# Designing a minibinder for a DUF2690 protein

The target is a DUF2690 domain-containing protein from an Actinomycetales bacterium. Its site consists of beta strands and adjoining loops, where aromatic side chains lie among acidic residues and arginines.

Target sequence: MKWLRRTLLAAATSVALVAGMAGMPAQAATYDGANPQGHKCGNGGGTPVTIYTEPLYGMKSGGGQIWLGTVKLNANKAANCRTVWAQVQLNSGAPIITDGWTGWVHRAGGGSFGEATEDMSHRSGNYYWSDMLNDKDEIANAFLFVRYMYNGRVYEARVATEWW

The starting binder has 63 residues and two helices: MTLEEKDEILEEMLSDVGQMQILAAKINRKNPSKSIKKLMSDLHRIYMKIVKELDEVAEEMKQ

Computed backbone of the complex, before any changes:
Amino acid sequence: MKWLRRTLLAAATSVALVAGMAGMPAQAATYDGANPQGHKCGNGGGTPVTIYTEPLYGMKSGGGQIWLGTVKLNANKAANCRTVWAQVQLNSGAPIITDGWTGWVHRAGGGSFGEATEDMSHRSGNYYWSDMLNDKDEIANAFLFVRYMYNGRVYEARVATEWW
Amino acid sequence: MTLEEKDEILEEMLSDVGQMQILAAKINRKNPSKSIKKLMSDLHRIYMKIVKELDEVAEEMKQ
């Protein structure tokens, strides 16, 4: 279990460490913090696409695995947009600790803009999504972190998408 | 210190940082701000550094 978790995080971590983030001032970027729902540079126009999808599993009481949730890295590839956001679907039947999870989209920085994150601030049922980040000339990925109950104890599970 | 002991301590540190990430996101969901989003980014960077340390320990354990 720990090795599988670390393997997934190590792939995402390697790319993030290369980004060279220390000390760069953040700069405002067009569409940073805007809701992608219905937005011309979100899912309501341009060229919206899911770039990566990563399922997250935990240990199931009684044996085997249980699906905890899935994180997606979405982008709008239109030349005048170049935005990203994260989307999470949680398994409402999984023993996830109340308010014991988070997800986000992460722009590494080192390009025209500074490092930034947007967490899951929007919800419809068991689906959540972040505000957007501009990732023109930048790289970004998405992350999901969940604490859940297994055999009366709290465990953690994590996954990150590849970098876009 | 043994590699197993180092691994256990680093895993504890990783769990503690993970909890801070969850709590910071909880604050930001209720009261979004640039300062808490910056804290979340800083926590992510620290988290990744701890993962790198764990990967190095795992590699040494293979020897």

All structures and binding effects here are computed predictions, and none is an experimental measurement. Each candidate makes replacements in the baseline, the best binder so far, and is compared with it.

## 1. Positions 11 and 21

What follows from changing glutamate 11 to tryptophan and glutamine 21 to leucine? In helix 1, Glu11 has no lasting target contact, while Gln21 rests on target Trp104.

Predicted affinity is about the same, so the baseline stays. The binder shifts, and Leu21 still meets target Trp104. Trp11 reaches target Arg158 as binder Leu14 leaves it, possibly an even trade.

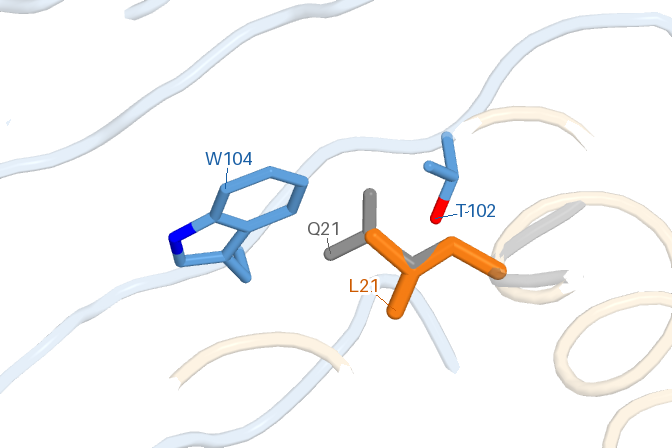
Glutamine 21 to leucine near target Thr102 and Trp104, with the old binder overlaid on the new pose, the old side chain gray, the new orange and target residues blue. These views use one predicted model apiece and draw its polar contacts as dashes; the discussion ignores those that don't recur across predictions.

## 2. Position 29

Does changing arginine 29 to leucine matter? Arg29, in helix 1, only grazes target Asp99, Trp101, Asp119 and Met120.

The modelled interface is no better or worse, and the baseline stands. Leu29 finds no steady partner, suggesting that those glancing contacts contribute little.

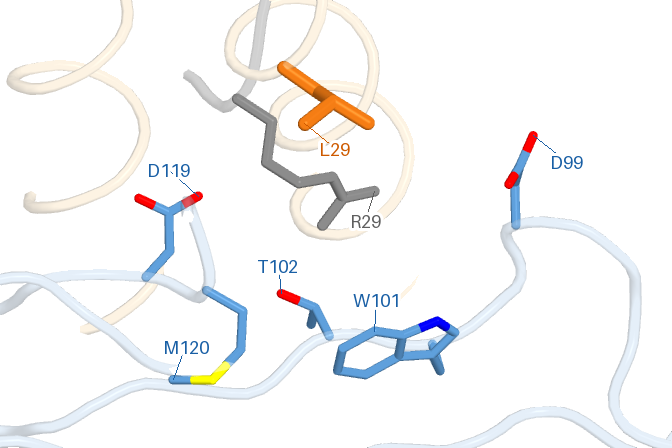
Arginine 29 to leucine, with target Asp99, Trp101, Asp119 and Met120.

## 3. Positions 21 and 29

How does the binder respond to changing glutamine 21 to glycine and arginine 29 to aspartate? Gln21 lies against target Trp104, and Arg29 skims the site's acidic edge.

This candidate is expected to be a weaker binder and is dropped. It cannot be placed reliably on the target. Glycine may loosen the helix and its packing, or aspartate may repel target Asp99 and Asp119.

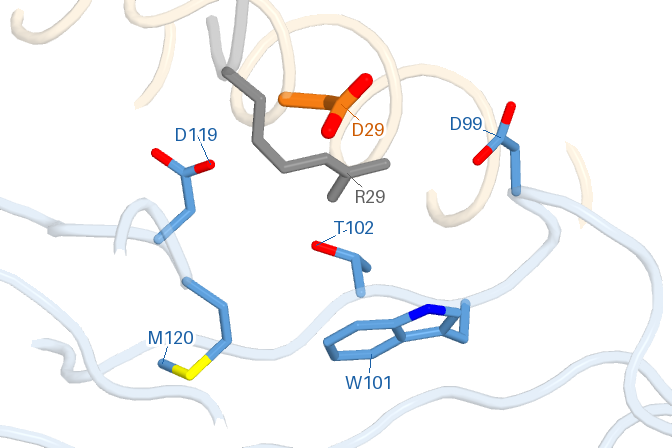
Arginine 29 to aspartate, overlaid on the earlier pose near target Asp99 and Asp119.

## 4. Positions 19 and 25

What about glutamine 19 to methionine with alanine 25 to asparagine? In helix 1, Gln19 touches and hydrogen-bonds to target Arg147, while Ala25 brushes target Thr102 and Asp119.

Predicted binding hardly changes, leaving the baseline in place. In a shifted pose, Met19 keeps the packing without the hydrogen bond. Asn25 bonds to target Thr102 and rests on Asp119, perhaps compensating.

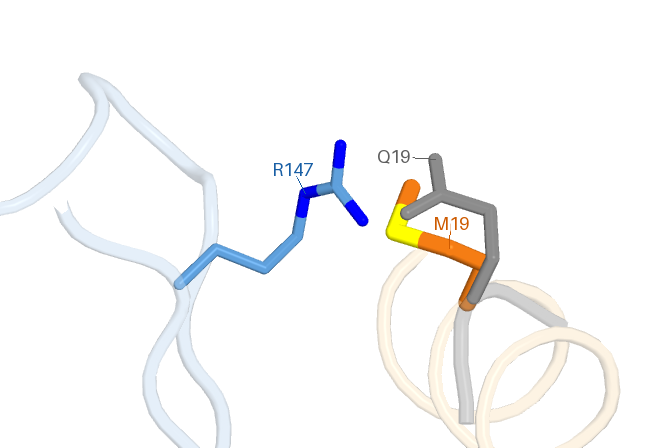
Glutamine 19 to methionine beside target Arg147.

## 5. Positions 14 and 45

What comes of changing leucine 14 to methionine and arginine 45 to serine? Leu14, in helix 1, leans on target Arg158. Arg45, in helix 2, forms a salt bridge with target Glu115.

Expected affinity stays level, and neither replacement is kept. The pose shifts, but Met14 still meets target Arg158 and Ser45 hydrogen-bonds to target Glu115, so these may be adequate substitutes.

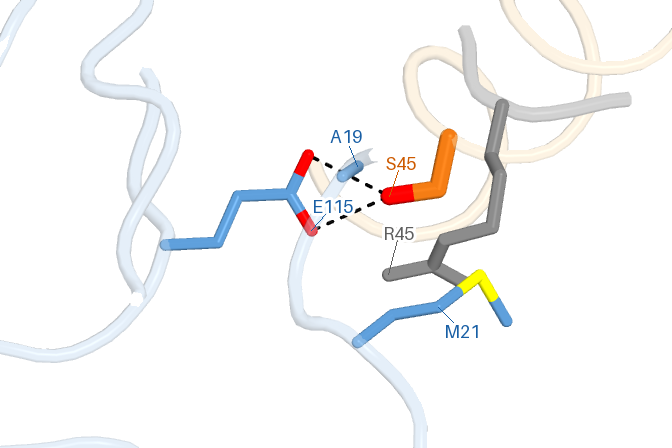
Arginine 45 to serine, with target Ala19, Met21 and Glu115.

## 6. Positions 37 and 58

How do lysine 37 to arginine and alanine 58 to glutamine fare? In helix 2, Lys37 forms a salt bridge with target Glu118 and a backbone hydrogen bond to Thr117. Ala58 has no regular partner.

The baseline stays, since predicted affinity is similar. The binder repositions, Arg37 merely grazes target Glu118, and Gln58 remains free. The lysine's contacts therefore seem dispensable here.

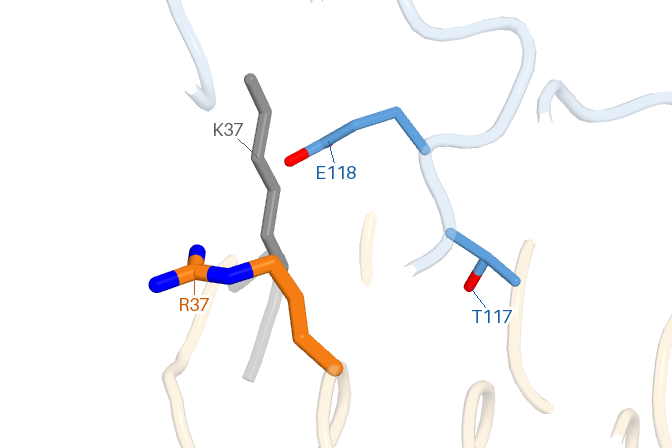
Lysine 37 to arginine near target Thr117 and Glu118.

## 7. Positions 11 and 53

What is the effect of glutamate 11 to valine and glutamate 53 to methionine? The glutamates sit in helices 1 and 2, respectively, and neither consistently touches the target.

The modelled interface improves, and this becomes the baseline. Neither new side chain makes steady contact, but the pose shifts, bringing Ala25 against target Asp119 and Met40 against target Thr117. The contacts do not reveal which replacement is responsible, or why.

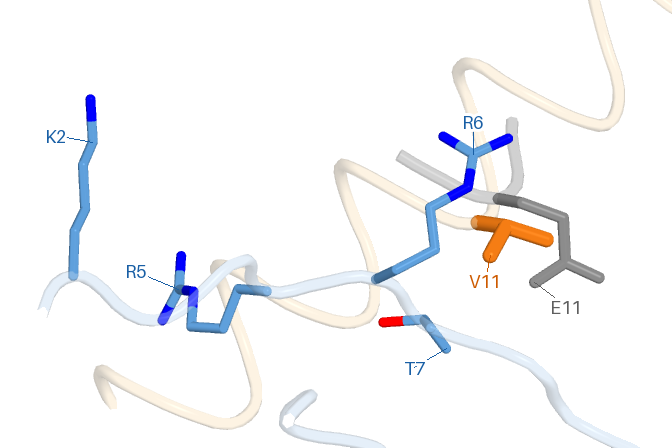
Glutamate 11 to valine, with target Lys2, Arg5, Arg6 and Thr7.

## 8. Positions 41 and 44

What happens on changing serine 41 to asparagine and histidine 44 to tyrosine in helix 2? Ser41 touches target Glu115 and hydrogen-bonds to Thr117. His44 bonds to target Trp104 and His106 and touches Phe143.

The pair is predicted to strengthen binding and is carried forward. Asn41 adds a hydrogen bond to the backbone of target Glu115 and contact with Ala116. Tyr44 nestles among target Trp104, His106, Phe143 and Trp163 and bonds to Asn141. Greater reach at either position could explain the gain.

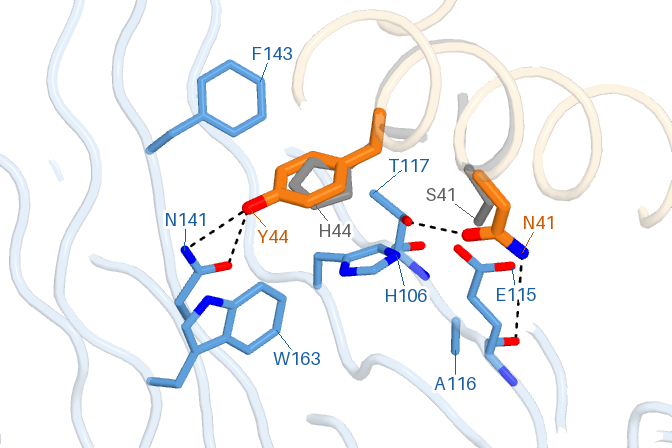
Serine 41 to asparagine and histidine 44 to tyrosine, with target Glu115, Thr117, Asn141 and Trp163.

## 9. Positions 12 and 41

Where do glutamate 12 to methionine and asparagine 41 to lysine lead? Glu12, in helix 1, has no stable contact, while Asn41 hydrogen-bonds to target Glu115 and Thr117.

Predicted affinity is far lower, and the baseline is retained. No dependable pose emerges. Lysine might seem a match for target Glu115, but it may be too long to preserve the close hydrogen bonds. An effect of Met12 cannot be excluded.

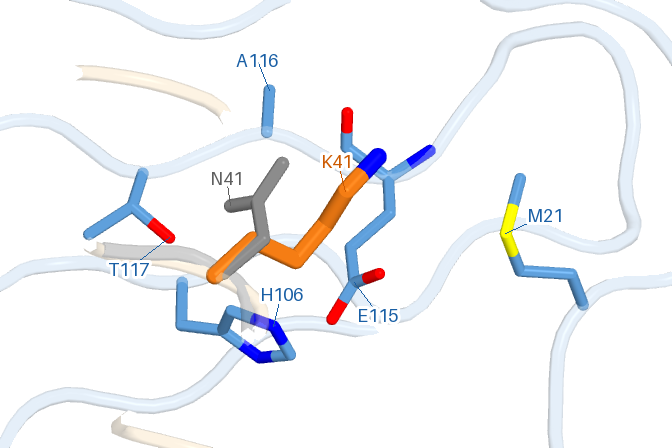
Asparagine 41 to lysine, overlaid on the earlier pose near target Glu115, Ala116 and Thr117.

## 10. Positions 12 and 21

What results from glutamate 12 to glutamine with glutamine 21 to phenylalanine? Glu12 lacks a steady partner. Gln21 now lies on target Trp104 and Phe143 and hydrogen-bonds to Arg158.

The modelled interface deteriorates sharply, so both are discarded. The binder's placement is uncertain. A rigid ring at position 21 may crowd the target's aromatics, although that replacement is not tested alone.

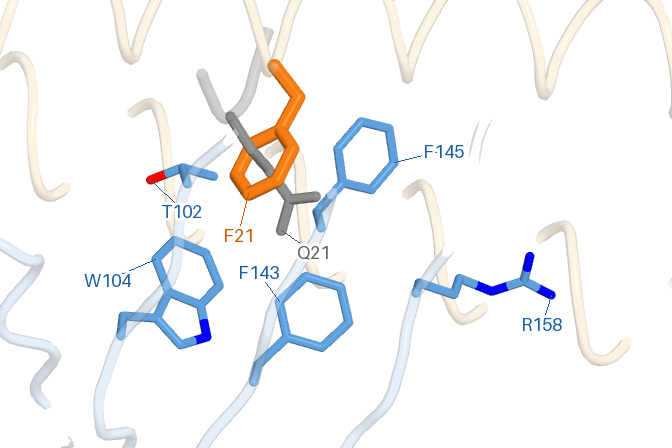
Glutamine 21 to phenylalanine, with target Trp104, Phe143, Phe145 and Arg158.

## 11. Position 21

How does glutamine 21 to methionine perform? Gln21 packs against target Trp104 and Phe143 while bonding to Arg158.

Predicted affinity is higher, and Met21 joins the baseline. It keeps the aromatic contacts and gives up the hydrogen bond. As the pose shifts, binder Tyr47 reaches target Phe143 and Phe145, binder Met48 also reaches Phe143, and binder Ile22 leaves target Arg147. A flexible, unbranched hydrophobic chain probably fits here better than leucine, phenylalanine or glycine, though each of those comes with another replacement.

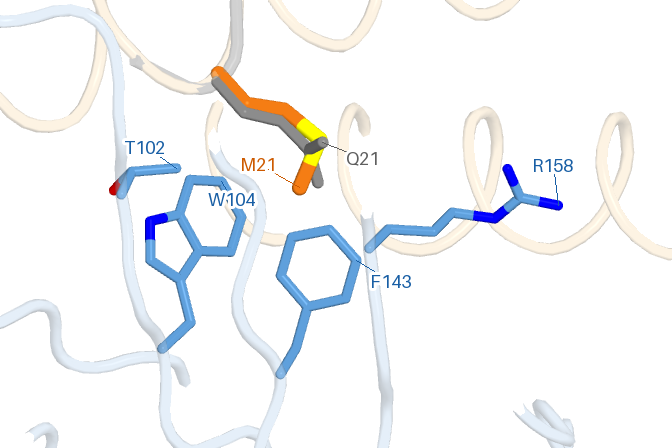
Glutamine 21 to methionine near target Trp104, Phe143 and Arg158.

## 12. Positions 7 and 40

What do aspartate 7 to valine and methionine 40 to glycine do? Asp7, in helix 1, makes no sustained contact. Met40, in helix 2, lies across target Trp104, Thr117 and Asp119.

They are predicted to weaken binding greatly and are not kept. No trustworthy pose is found. Glycine removes the side chain and favors helices poorly, a plausible cause, though Val7 may contribute.

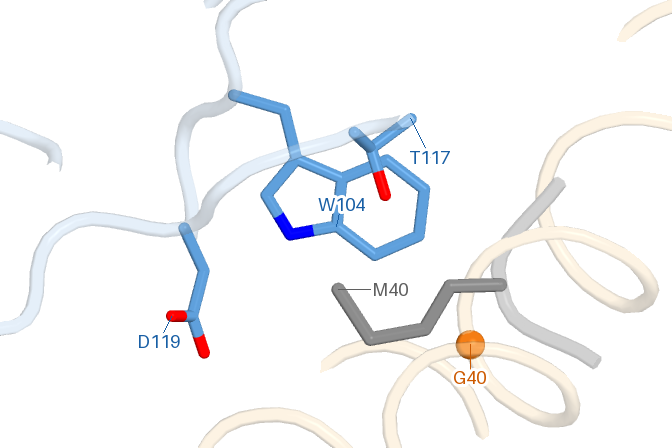
Methionine 40 to glycine, with target Trp104, Thr117 and Asp119.

## 13. Positions 22 and 40

What follows from isoleucine 22 to glycine with methionine 40 to asparagine? Ile22, in helix 1, covers target Gly100, Trp101, Thr102 and Phe145. Met40 meets target Trp104, Thr117 and Asp119.

A much weaker binder is expected, so the baseline holds. The bound arrangement is unresolved. Both replacements remove hydrophobic bulk from the interface, and either loss could be responsible.

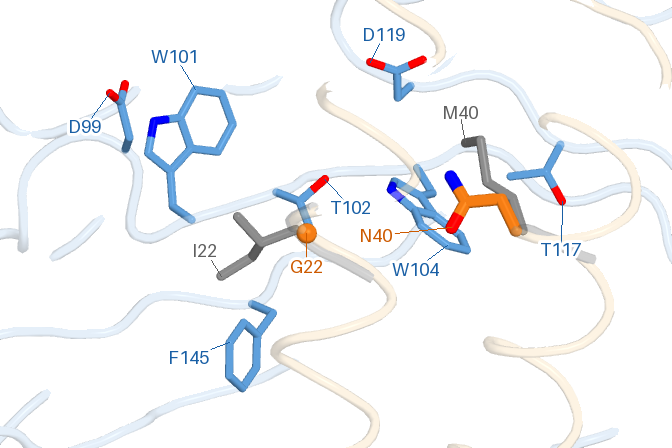
Isoleucine 22 to glycine and methionine 40 to asparagine, overlaid on the earlier pose near target Trp101, Trp104, Asp119 and Phe145.

## 14. Position 9

Does changing isoleucine 9 to glutamate make a difference? Ile9, in helix 1, has no persistent target contact.

Computed binding is essentially unchanged, and the baseline remains. Glu9 also lacks a partner, which may explain the tolerance, although binder Met40 loses contact with target Thr117.

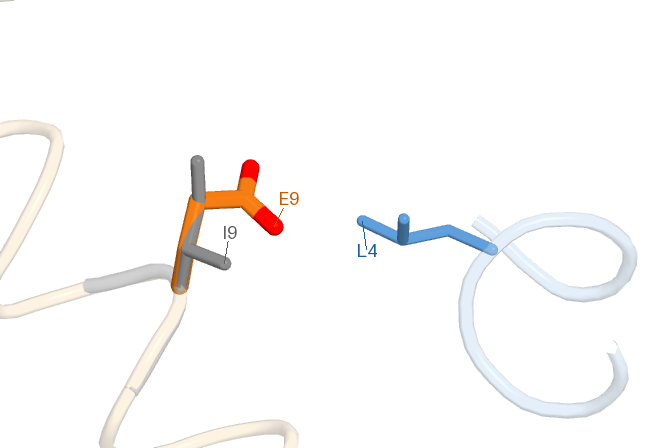
Isoleucine 9 to glutamate, with target Leu4 and the old binder overlaid on the new pose.

## 15. Positions 12 and 25

How do glutamate 12 to arginine and alanine 25 to serine fare? Glu12 has no steady contact, while Ala25 rests on target Asp119.

Predicted affinity is comparable, so neither is adopted. Arg12 stays free. Ser25 keeps the packing and adds hydrogen bonds to target Thr102 and Trp104, which may only repay the cost of taking its hydroxyl out of water.

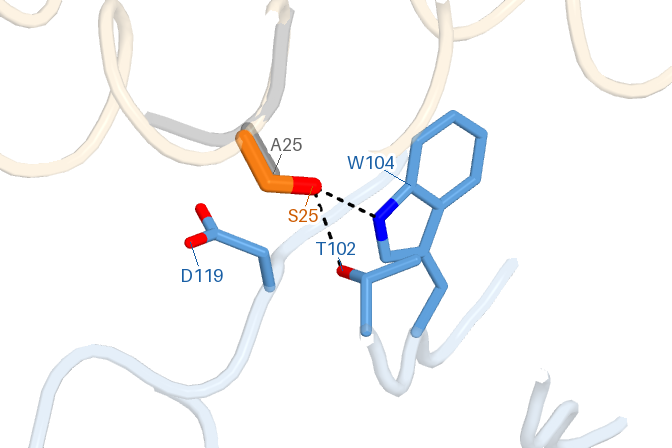
Alanine 25 to serine near target Thr102, Trp104 and Asp119.

## 16. Positions 19 and 25

What if glutamine 19 to serine accompanies alanine 25 to serine? Gln19 hydrogen-bonds to target Arg147, and Ala25 touches target Asp119.

This candidate is expected to be a stronger binder and becomes the baseline. Ser19 preserves the bond to target Arg147, Ser25 again bonds to target Thr102 and Trp104, and binder Tyr47 leaves target Phe145. Comparison with candidate 15 suggests a role for Ser19, alone or with Ser25, but Arg12 could be masking a benefit there.

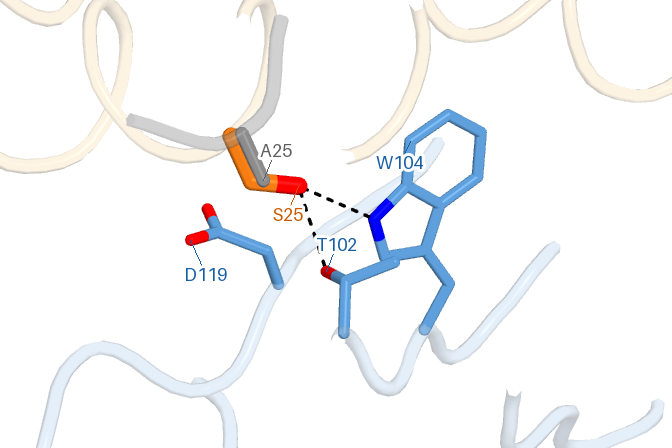
Alanine 25 to serine, with target Thr102, Trp104 and Asp119.

## 17. Positions 41 and 47

What comes of asparagine 41 to histidine and tyrosine 47 to glutamate? In helix 2, Asn41 hydrogen-bonds to target Glu115 and Thr117, while Tyr47 lies against target Phe143 and Arg158.

The modelled interface improves, and both replacements are kept. His41 touches target Glu115 and bonds to Thr117 and the Ala116 backbone. Glu47 still meets target Phe143 and forms a salt bridge with Arg158.

Elsewhere, binder Lys37 gains packing against target Glu118, and binder Lys38 pairs with target Glu115, though binder Asp42 brings a like charge close to it. Binder Arg29 loses a salt bridge to target Asp119, and binder Arg45 and Met48 lose some packing. The new charge pairs may outweigh these costs, but neither replacement can be credited separately.

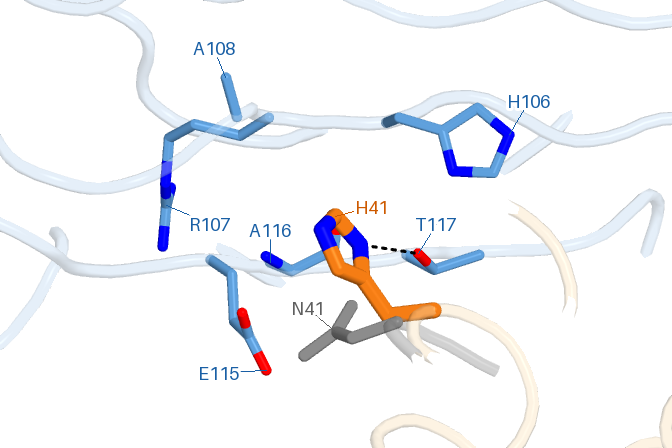
Asparagine 41 to histidine near target His106, Glu115, Ala116 and Thr117.

## What this target wants from a binder

Candidate 17 is the best overall, with predicted binding far stronger than at the start. It carries Val11, Ser19, Met21, Ser25, His41, Tyr44, Glu47 and Met53.

Final sequence: MTLEEKDEILVEMLSDVGSMMILASKINRKNPSKSIKKLMHDLYRIEMKIVKMLDEVAEEMKQ

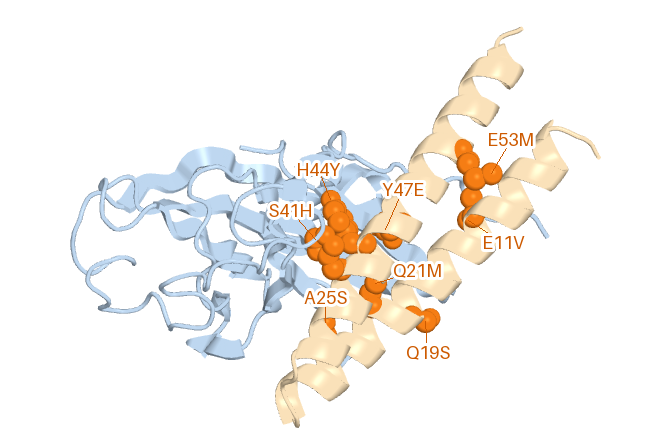
The whole final complex, with the target pale blue, the binder pale orange and side chains that differ from the start as orange spheres.

The predictions favor hydrophobic packing from both helices onto the target's aromatic patch of Trp104, Phe143 and Phe145. Binder Met21, Ile22, Met40 and Tyr44 supply it. Flexible methionine at position 21 has the clearest support, as the only improvement made in isolation.

Around this core, the favored design uses hydrogen-bonding side chains: small serines at 19 and 25, and histidine at 41, where asparagine also serves, facing target residues 115 to 117. Opposite charges line the edges, with binder Glu47 at target Arg158 and binder Lys37, Lys38 and Arg45 at target Glu118 or Glu115. Positions 37 and 45 appear to tolerate some change.

The predictions disfavor candidates with glycine at 21, 22 or 40, asparagine at 40, phenylalanine at 21, lysine at 41 or aspartate at 29. Each warning comes from paired replacements, but together they suggest keeping the core filled without crowding it and preserving the close polar contacts beside it.